Designing a minibinder against ubiquitin-related modifier 1

The surface that this binder covers on ubiquitin-related modifier 1 runs from hydrophobic side chains on the strands, across a loop bearing aspartates, to a short helix where a leucine sits between glutamates. The structures and effects described here are model predictions, and none has been checked by experiment.

Target sequence: MNIELQFSGGMELLFDGQRSIKVVLPSNVTTMRDLIAHTKDHYLKERPELFVQGDSVRPGILVLINDADWELEGELEYELAEKDVIVFISTLHGG

Starting binder sequence: DGERERERERELAEMKRELGELTREILADDSLSDAEKARLIRRARAEAFARLDDDDIRILARRIGIPFEELKARFRARIEAVRQ

A model of the two together, with the target as the first chain:
């Protein structure tokens, strides 16, 4: 399954400065929960505590799925689709 | 009935597109700091969630596959987070 990961708001610093990574996901990565773990394990370069908390992203990170706030799409339960674009945005004053 | 539900689904799809369009415009605005972008996006999101009635939330919860009360609580928390 082909998807694109995008990083901004300083999040790209944890991924070697990459603002975009095109990914071919293995068949066992099917949900956003799986994707967050996969991204941490394969692309995150440093400081995992600044990206993940538990099985989710750190509080204050905004997540968009195809330009929609992931809370409208199911958050961790969202089932990934071919050509999805997932954006992780770090904020300085997030809630 | 099915026609009313299809109309609500069209309205929800329109709301998702409008919110996404605004989010993209905010992210592309180089005059805004990252903190300003985040605040504006969170406010736009909360305003959109506040317009959803229980029937809208039931449709979204069914599509996502989570309980109605859980999704409603998630939306309410986002609305509260932008209050002063």
């Amino acid at each position: 399954m082909n998807i694109e990961l995008q990083f901004s708001g300083g999040m790209e610093l944890l991924f070697d400065g990459q603002r975009s990574i095109k990914v071919v996901l293995p068949s066992n990565v099917t949900t956003m929960r799986d994707l967050i773990a996969h991204t941490k394990d394969h692309y995150l370069k440093e400081r995992p505590e600044l990206f993940v908390q538990g099985d989710s992203v750190r509080p204050g990170i905004l997540v968009l799925i195809n330009d929609a706030d992931w809370e409208l799409e199911g958050e961790l339960e969202y089932e990934l689709a071919e050509k999805d674009v997932i954006v992780f945005i770090s904020t300085l004053h997030g809630g | 009935d099915g026609e009313r539900e299809r109309e609500r689904e069209r309205e929800l799809a329109e709301m998702k597109r409008e919110l996404g369009e605004l989010t993209r415009e905010i992210l592309a605005d180089d005059s805004l700091s990252d903190a300003e972008k985040a605040r504006l996006i969170r406010r736009a999101r909360a305003e959109a969630f506040a317009r959803l009635d229980d029937d809208d939330i039931r449709i979204l919860a069914r599509r996502i596959g989570i309980p109605f009360e859980e999704l409603k609580a998630r939306f309410r928390a986002r609305i509260e987070a932008v209050r002063q």

The binder has four helices, and each reaches the target. Every variant is made from, and compared with, the best design so far, which we call the parent.

1. I64R changes a residue of binder helix 3 that rests against target E73 and G74. The binder bearing I64R is predicted to stick to the target less well than the parent. It has no reliably modelled position, so its contacts cannot explain the loss. Arginine might seem a natural partner for nearby glutamates, but a long, charged side chain may be hard to accommodate here.

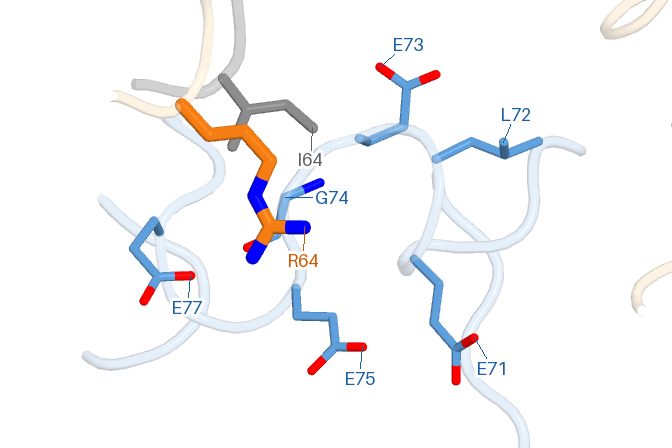
I64R laid onto the parent's pose near target E71 to E75 and E77, with the old side chain gray, the new one orange and target residues blue. Only one of the repeated predictions is pictured each time, with dashes for its possible hydrogen bonds; some don't hold up in repeat predictions, and the text doesn't count them.

2. F75Y adds a hydroxyl to a ring in binder helix 4 that lies against target L72. The predicted annotation for F75Y is affinity-neutral. The tyrosine makes a hydrogen bond to the backbone of target E71. A hydroxyl must give up water to form such a bond, which may cancel the gain.

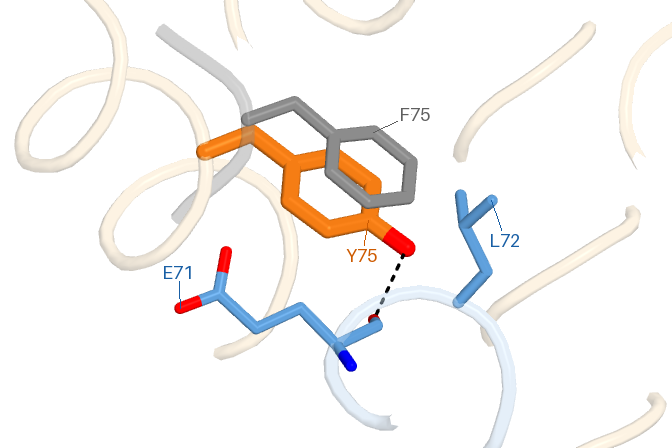
F75Y beside target E71 and L72.

3. K16Y+D34E alters binder helices 1 and 2. K16 leans on target L72 and forms a salt bridge with E73, while D34 only grazes target G9. For the modelled complex, this is a strongly affinity-reducing change. No dependable binding geometry emerges. Loss of the salt bridge is a plausible cause, but the effects of the two mutations cannot be separated.

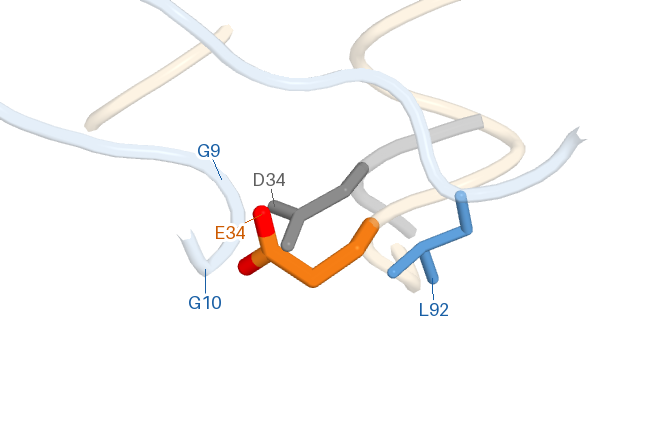
D34E near target G9, G10 and L92.

4. A38W+I66F introduces two aromatic side chains. A38, in binder helix 2, brushes target L62 and T91, and I66, in a binder loop, rests on target E77. The outcome is a binder expected to be looser than the parent. Its placement is uncertain; either larger side chain could be crowding the interface.

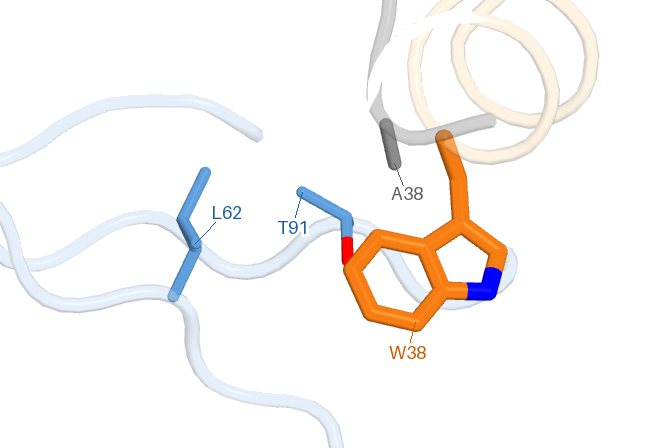
A38W near target L62 and T91.

5. R24H replaces an arginine of binder helix 1 that lies along target D67 and forms a salt bridge with it. The computed verdict on R24H is inconsequential. Histidine still touches D67 and makes a hydrogen bond to it, suggesting that a suitable polar contact can stand in for the charge pair.

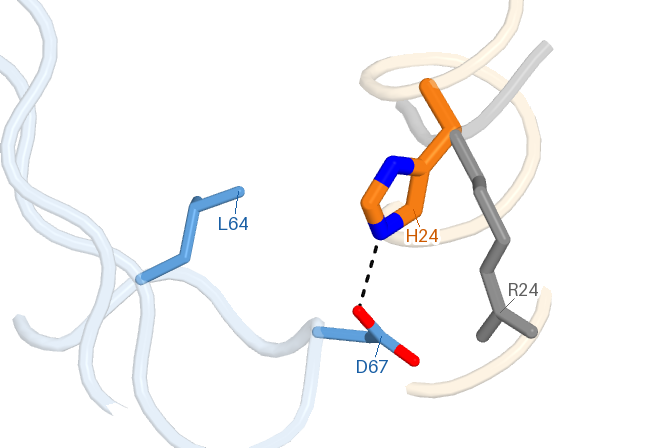
R24H beside target L64 and D67.

6. I41V trims a side chain of binder helix 2 that sits on target L62. The predicted hold on the target is neither tighter nor looser. Valine still reaches L62, binder R42 joins it there, and binder F75 gains contact with target E71. The missing methyl group appears dispensable while the hydrophobic contact survives.

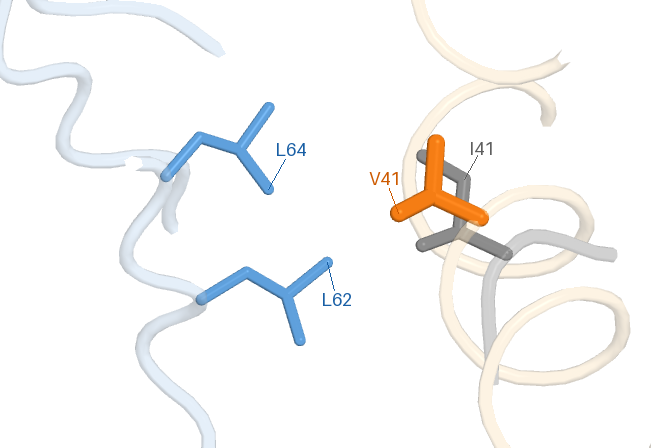
I41V beside target L62 and L64.

7. F75N exchanges the binder ring that meets target L72 for a small amide. The binder bearing F75N is predicted to stick less well than the parent, and it cannot be placed with confidence. Since tyrosine is tolerated, the likely requirement is a ring or comparable bulk, which asparagine lacks.

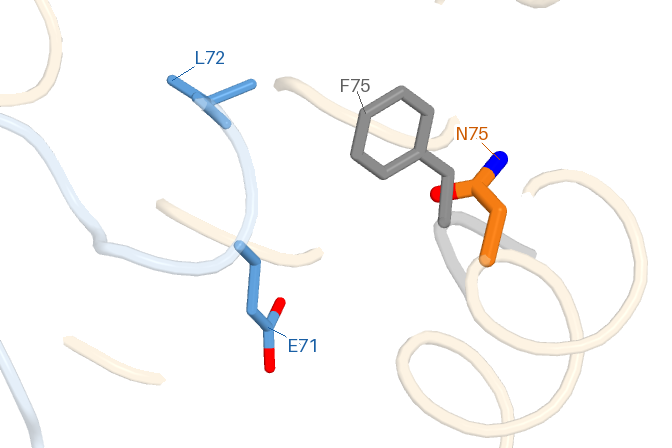
F75N near target E71 and L72.

8. D34A+R39K changes two residues of binder helix 2: D34 skims target G9, and R39 has no lasting contact with the target. The predicted annotation is affinity-neutral. A34 just reaches target T91, and K39 is as uninvolved as the arginine. Neither position seems to contribute much in this parent.

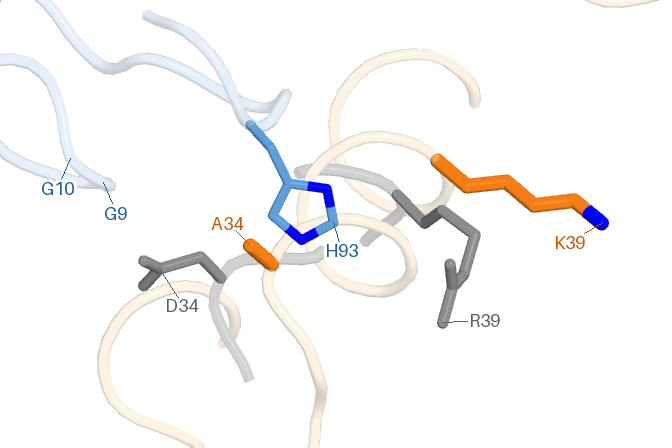
D34A+R39K with target G9, G10 and H93.

9. I64M puts a flexible, unbranched side chain where the binder meets target E73 and G74. For the modelled complex, I64M is an affinity-neutral change. Methionine keeps those contacts and adds target L72, while binder R42 gains target L62 and T91. However, binder I66 and R74 lose target E77, and binder D34 approaches the like-charged target E12. Gains and losses may offset each other.

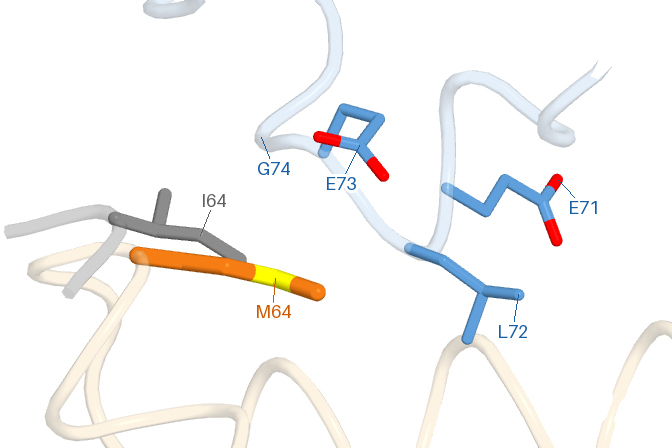
I64M beside target E71, L72, E73 and G74.

10. K16Q removes the charge from the binder lysine that touches target L72 and pairs with E73. The result is a binder expected to be looser than the parent, with no trustworthy pose to inspect. Glutamine is still polar and fairly long, so the loss suggests that positive charge matters opposite E73.

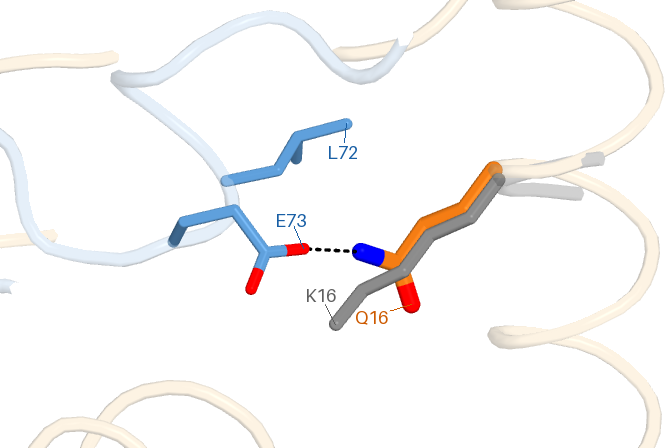
K16Q near target L72 and E73.

11. R45E reverses the charge of a residue in binder helix 2 that forms salt bridges with target D69 and E71. The computed verdict is inconsequential. Glutamate stays against D69 despite their like charges. Elsewhere, binder D34 gains a hydrogen bond to the backbone of target G9, binder I64 reaches target L72, and contacts with target E77 disappear. The new contacts may compensate, or the original salt bridges may be worth little.

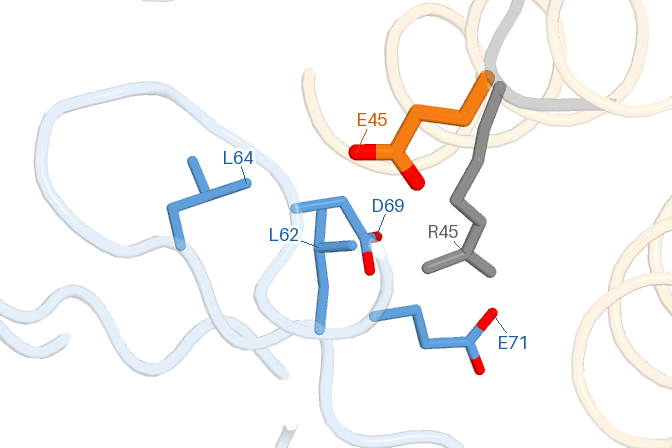
R45E with target L62, L64, D69 and E71.

12. D34E+R39Q lengthens the binder acid that grazes target G9 and neutralizes an arginine with no steady partner on the target. The predicted hold is neither tighter nor looser. E34 settles against G9, while Q39 remains disengaged. This tolerance makes K16Y the likelier source of the loss in variant 3, although neither of those mutations is tested alone.

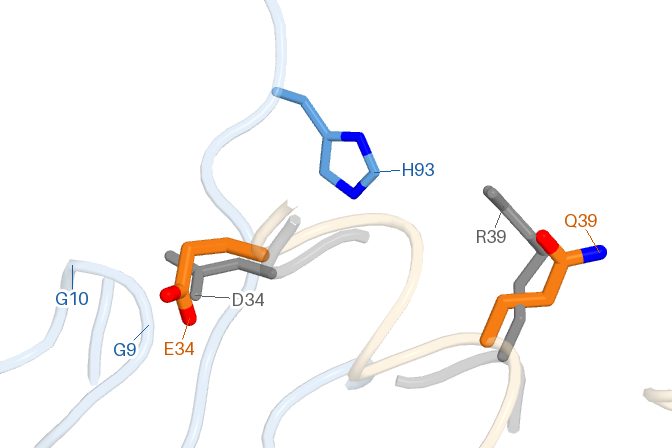
D34E+R39Q with target G9, G10 and H93.

13. G20V adds a side chain in binder helix 1, where glycine scarcely reaches target D67. The binder bearing G20V is predicted to stick better, and it becomes the parent. Valine lies against target D67 and A68. Binder D34 now makes a hydrogen bond to the backbone of target G9 and a salt bridge with R19, though it also nears E12. Binder M15 and K16 leave target L72, and binder L27 leaves target I89. Valine probably fills a gap, and replacing glycine may also steady the helix.

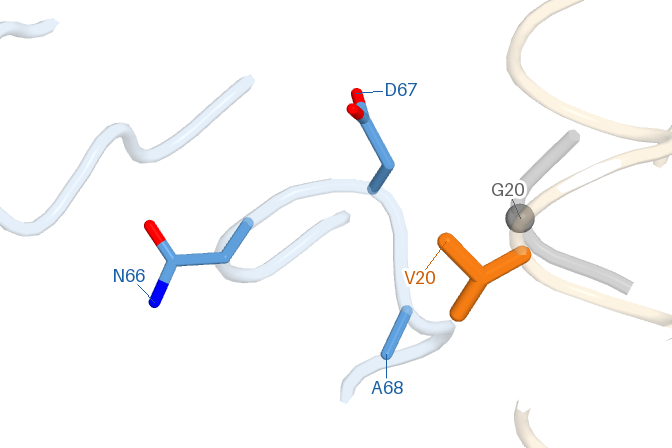
G20V beside target N66, D67 and A68.

14. D34N neutralizes the binder aspartate that now engages target G9 and R19. The predicted annotation is affinity-reducing. The binder shifts, leaving N34 in only glancing contact with target T91, H93 and G95. The helix 1 contacts lost with G20V return, but binder T23 loses target L64, and binder R42 loses target G60 and L62. Because asparagine is nearly the same shape, the charge probably anchors this parent's pose, a role it apparently lacks in the starting design.

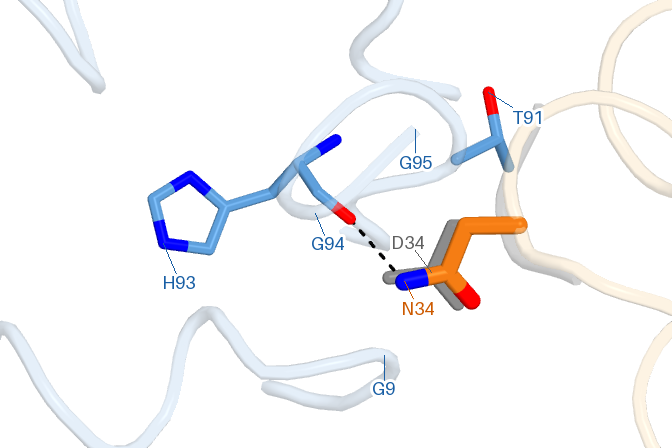
D34N with the old binder laid onto the new pose, near target G9, T91 and H93 to G95.

15. D34L+I66T makes the binder's partner for target G9 and R19 hydrophobic, and puts a polar residue at the loop position that now touches target G74. The outcome is a binder expected to be far looser than the parent. No convincing pose is found. Leucine cannot reproduce the aspartate's polar bonds, which fits the previous result, but I66T may also contribute.

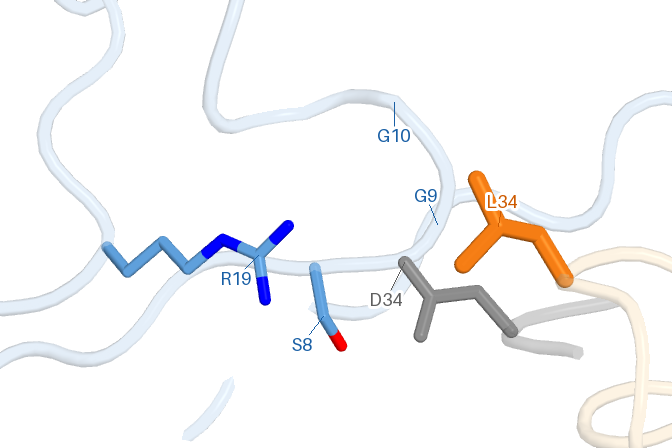
D34L near target S8, G9, G10 and R19.

16. I64V shortens the binder side chain that, in this parent, meets target L72, E73 and G74. The computed verdict is beneficial, and I64V joins G20V in the parent. Valine keeps E73 and G74 but no longer reaches L72, so the contacts do not explain the gain. With methionine neutral and arginine unfavorable in the starting design, a compact nonpolar residue may simply fit most comfortably.

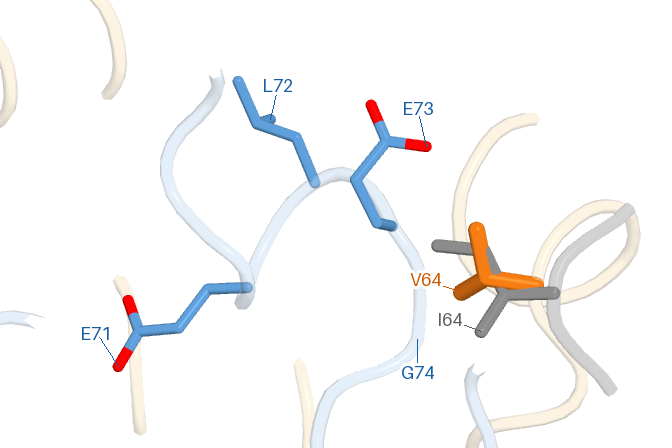
I64V beside target E71, L72, E73 and G74.

17. V20R places a long, charged side chain where the binder's valine covers target D67 and A68. The predicted hold is neither tighter nor looser, so valine stays. Arginine touches D67, makes a hydrogen bond to the backbone of target N66 and pairs with E73, while binder K16 regains target L72. Quite different side chains can apparently use the space that glycine leaves empty, with arginine's polar bonds perhaps offset by its loss of water and mobility.

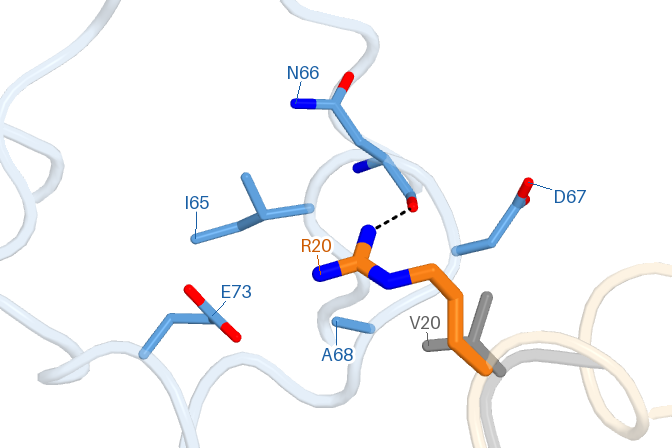
V20R with target I65 to A68 and E73.

18. T23R+D34Q changes a threonine of binder helix 1 that rests on target L64, together with the aspartate that meets target S8, G9 and R19. The binder bearing both is predicted to stick far less well than the parent, and its position is unresolved. Arginine may be too large and polar for the leucine, and glutamine cannot form the salt bridge with R19. Either or both could be responsible.

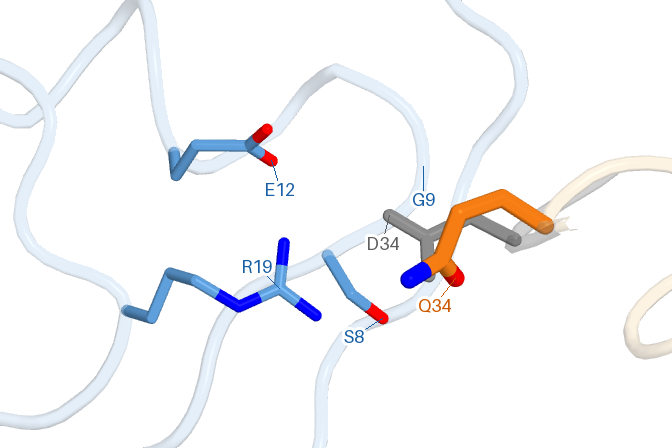
D34Q laid onto the parent's pose, near target S8, G9, E12 and R19.

19. K16R+I66V alters the binder lysine paired with target E73 and the loop isoleucine lying on target G74 and E75. The predicted annotation is affinity-enhancing, and both mutations are kept. R16 preserves the salt bridge, while V66 touches only G74. Arginine may offer better pairing geometry, or valine an easier fit, but neither can be credited alone.

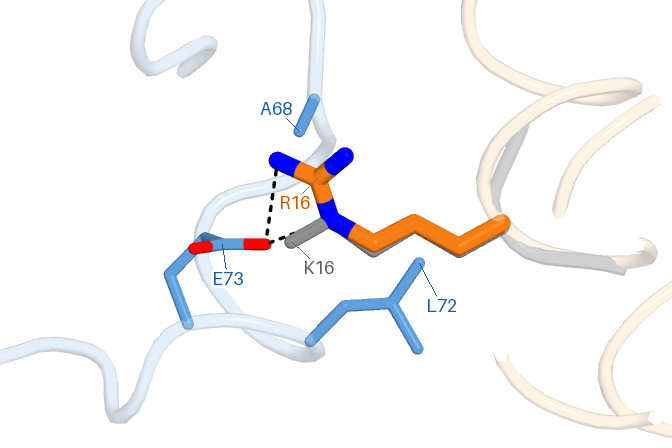
K16R with target A68, L72 and E73.

The best design overall is K16R+G20V+I64V+I66V. It is predicted to bind far better than the starting design, and its interface is modelled with confidence.

Final binder sequence: DGERERERERELAEMRRELVELTREILADDSLSDAEKARLIRRARAEAFARLDDDDIRILARRVGVPFEELKARFRARIEAVRQ

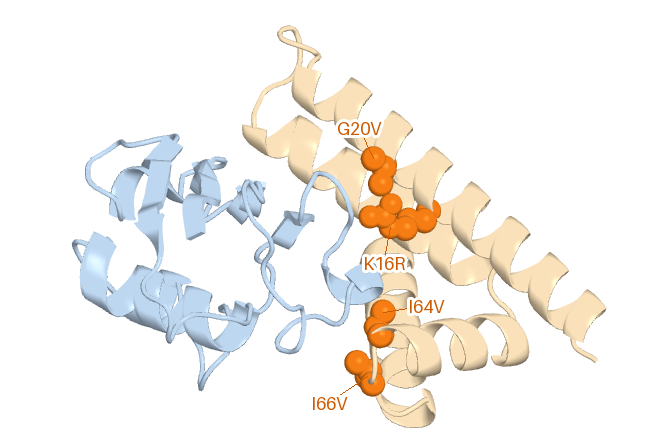
The whole final complex, with the target pale blue, the binder pale orange and the side chains changed by K16R+G20V+I64V+I66V as orange spheres.

What does this target want from a binder? The predictions favor a positive residue at binder position 16, facing target E73, and a side chain at position 20 to cover the target loop around D67, where valine and arginine both serve. Once valine occupies position 20, they favor aspartate at 34, bonded to target G9 and R19. They also favor a compact nonpolar residue at 64, against target E73 and G74, and an aromatic ring at 75, near target E71 and L72. Valine at 66 is supported only in combination with R16.

In the final model, binder T23, I41 and R42 cover the target's strand leucines, L62 and L64, and binder F49 covers target L72. Binder R24, R45, R74 and R78 pair with target D67, D69, E75 and E71, respectively. These salt bridges need not all be essential: the starting design tolerates histidine at 24 and even glutamate at 45, while positions 74 and 78 are untested.

The predictions argue against removing the charge at binder position 16, neutralizing D34 once it engages target R19, placing arginine at 64, or putting a small polar residue at 75. Larger residues at 23, 38 and 66 are also suspect, though they appear only in paired mutations. Even on this acidic surface, the modelled value of a positive charge depends on exactly where it sits.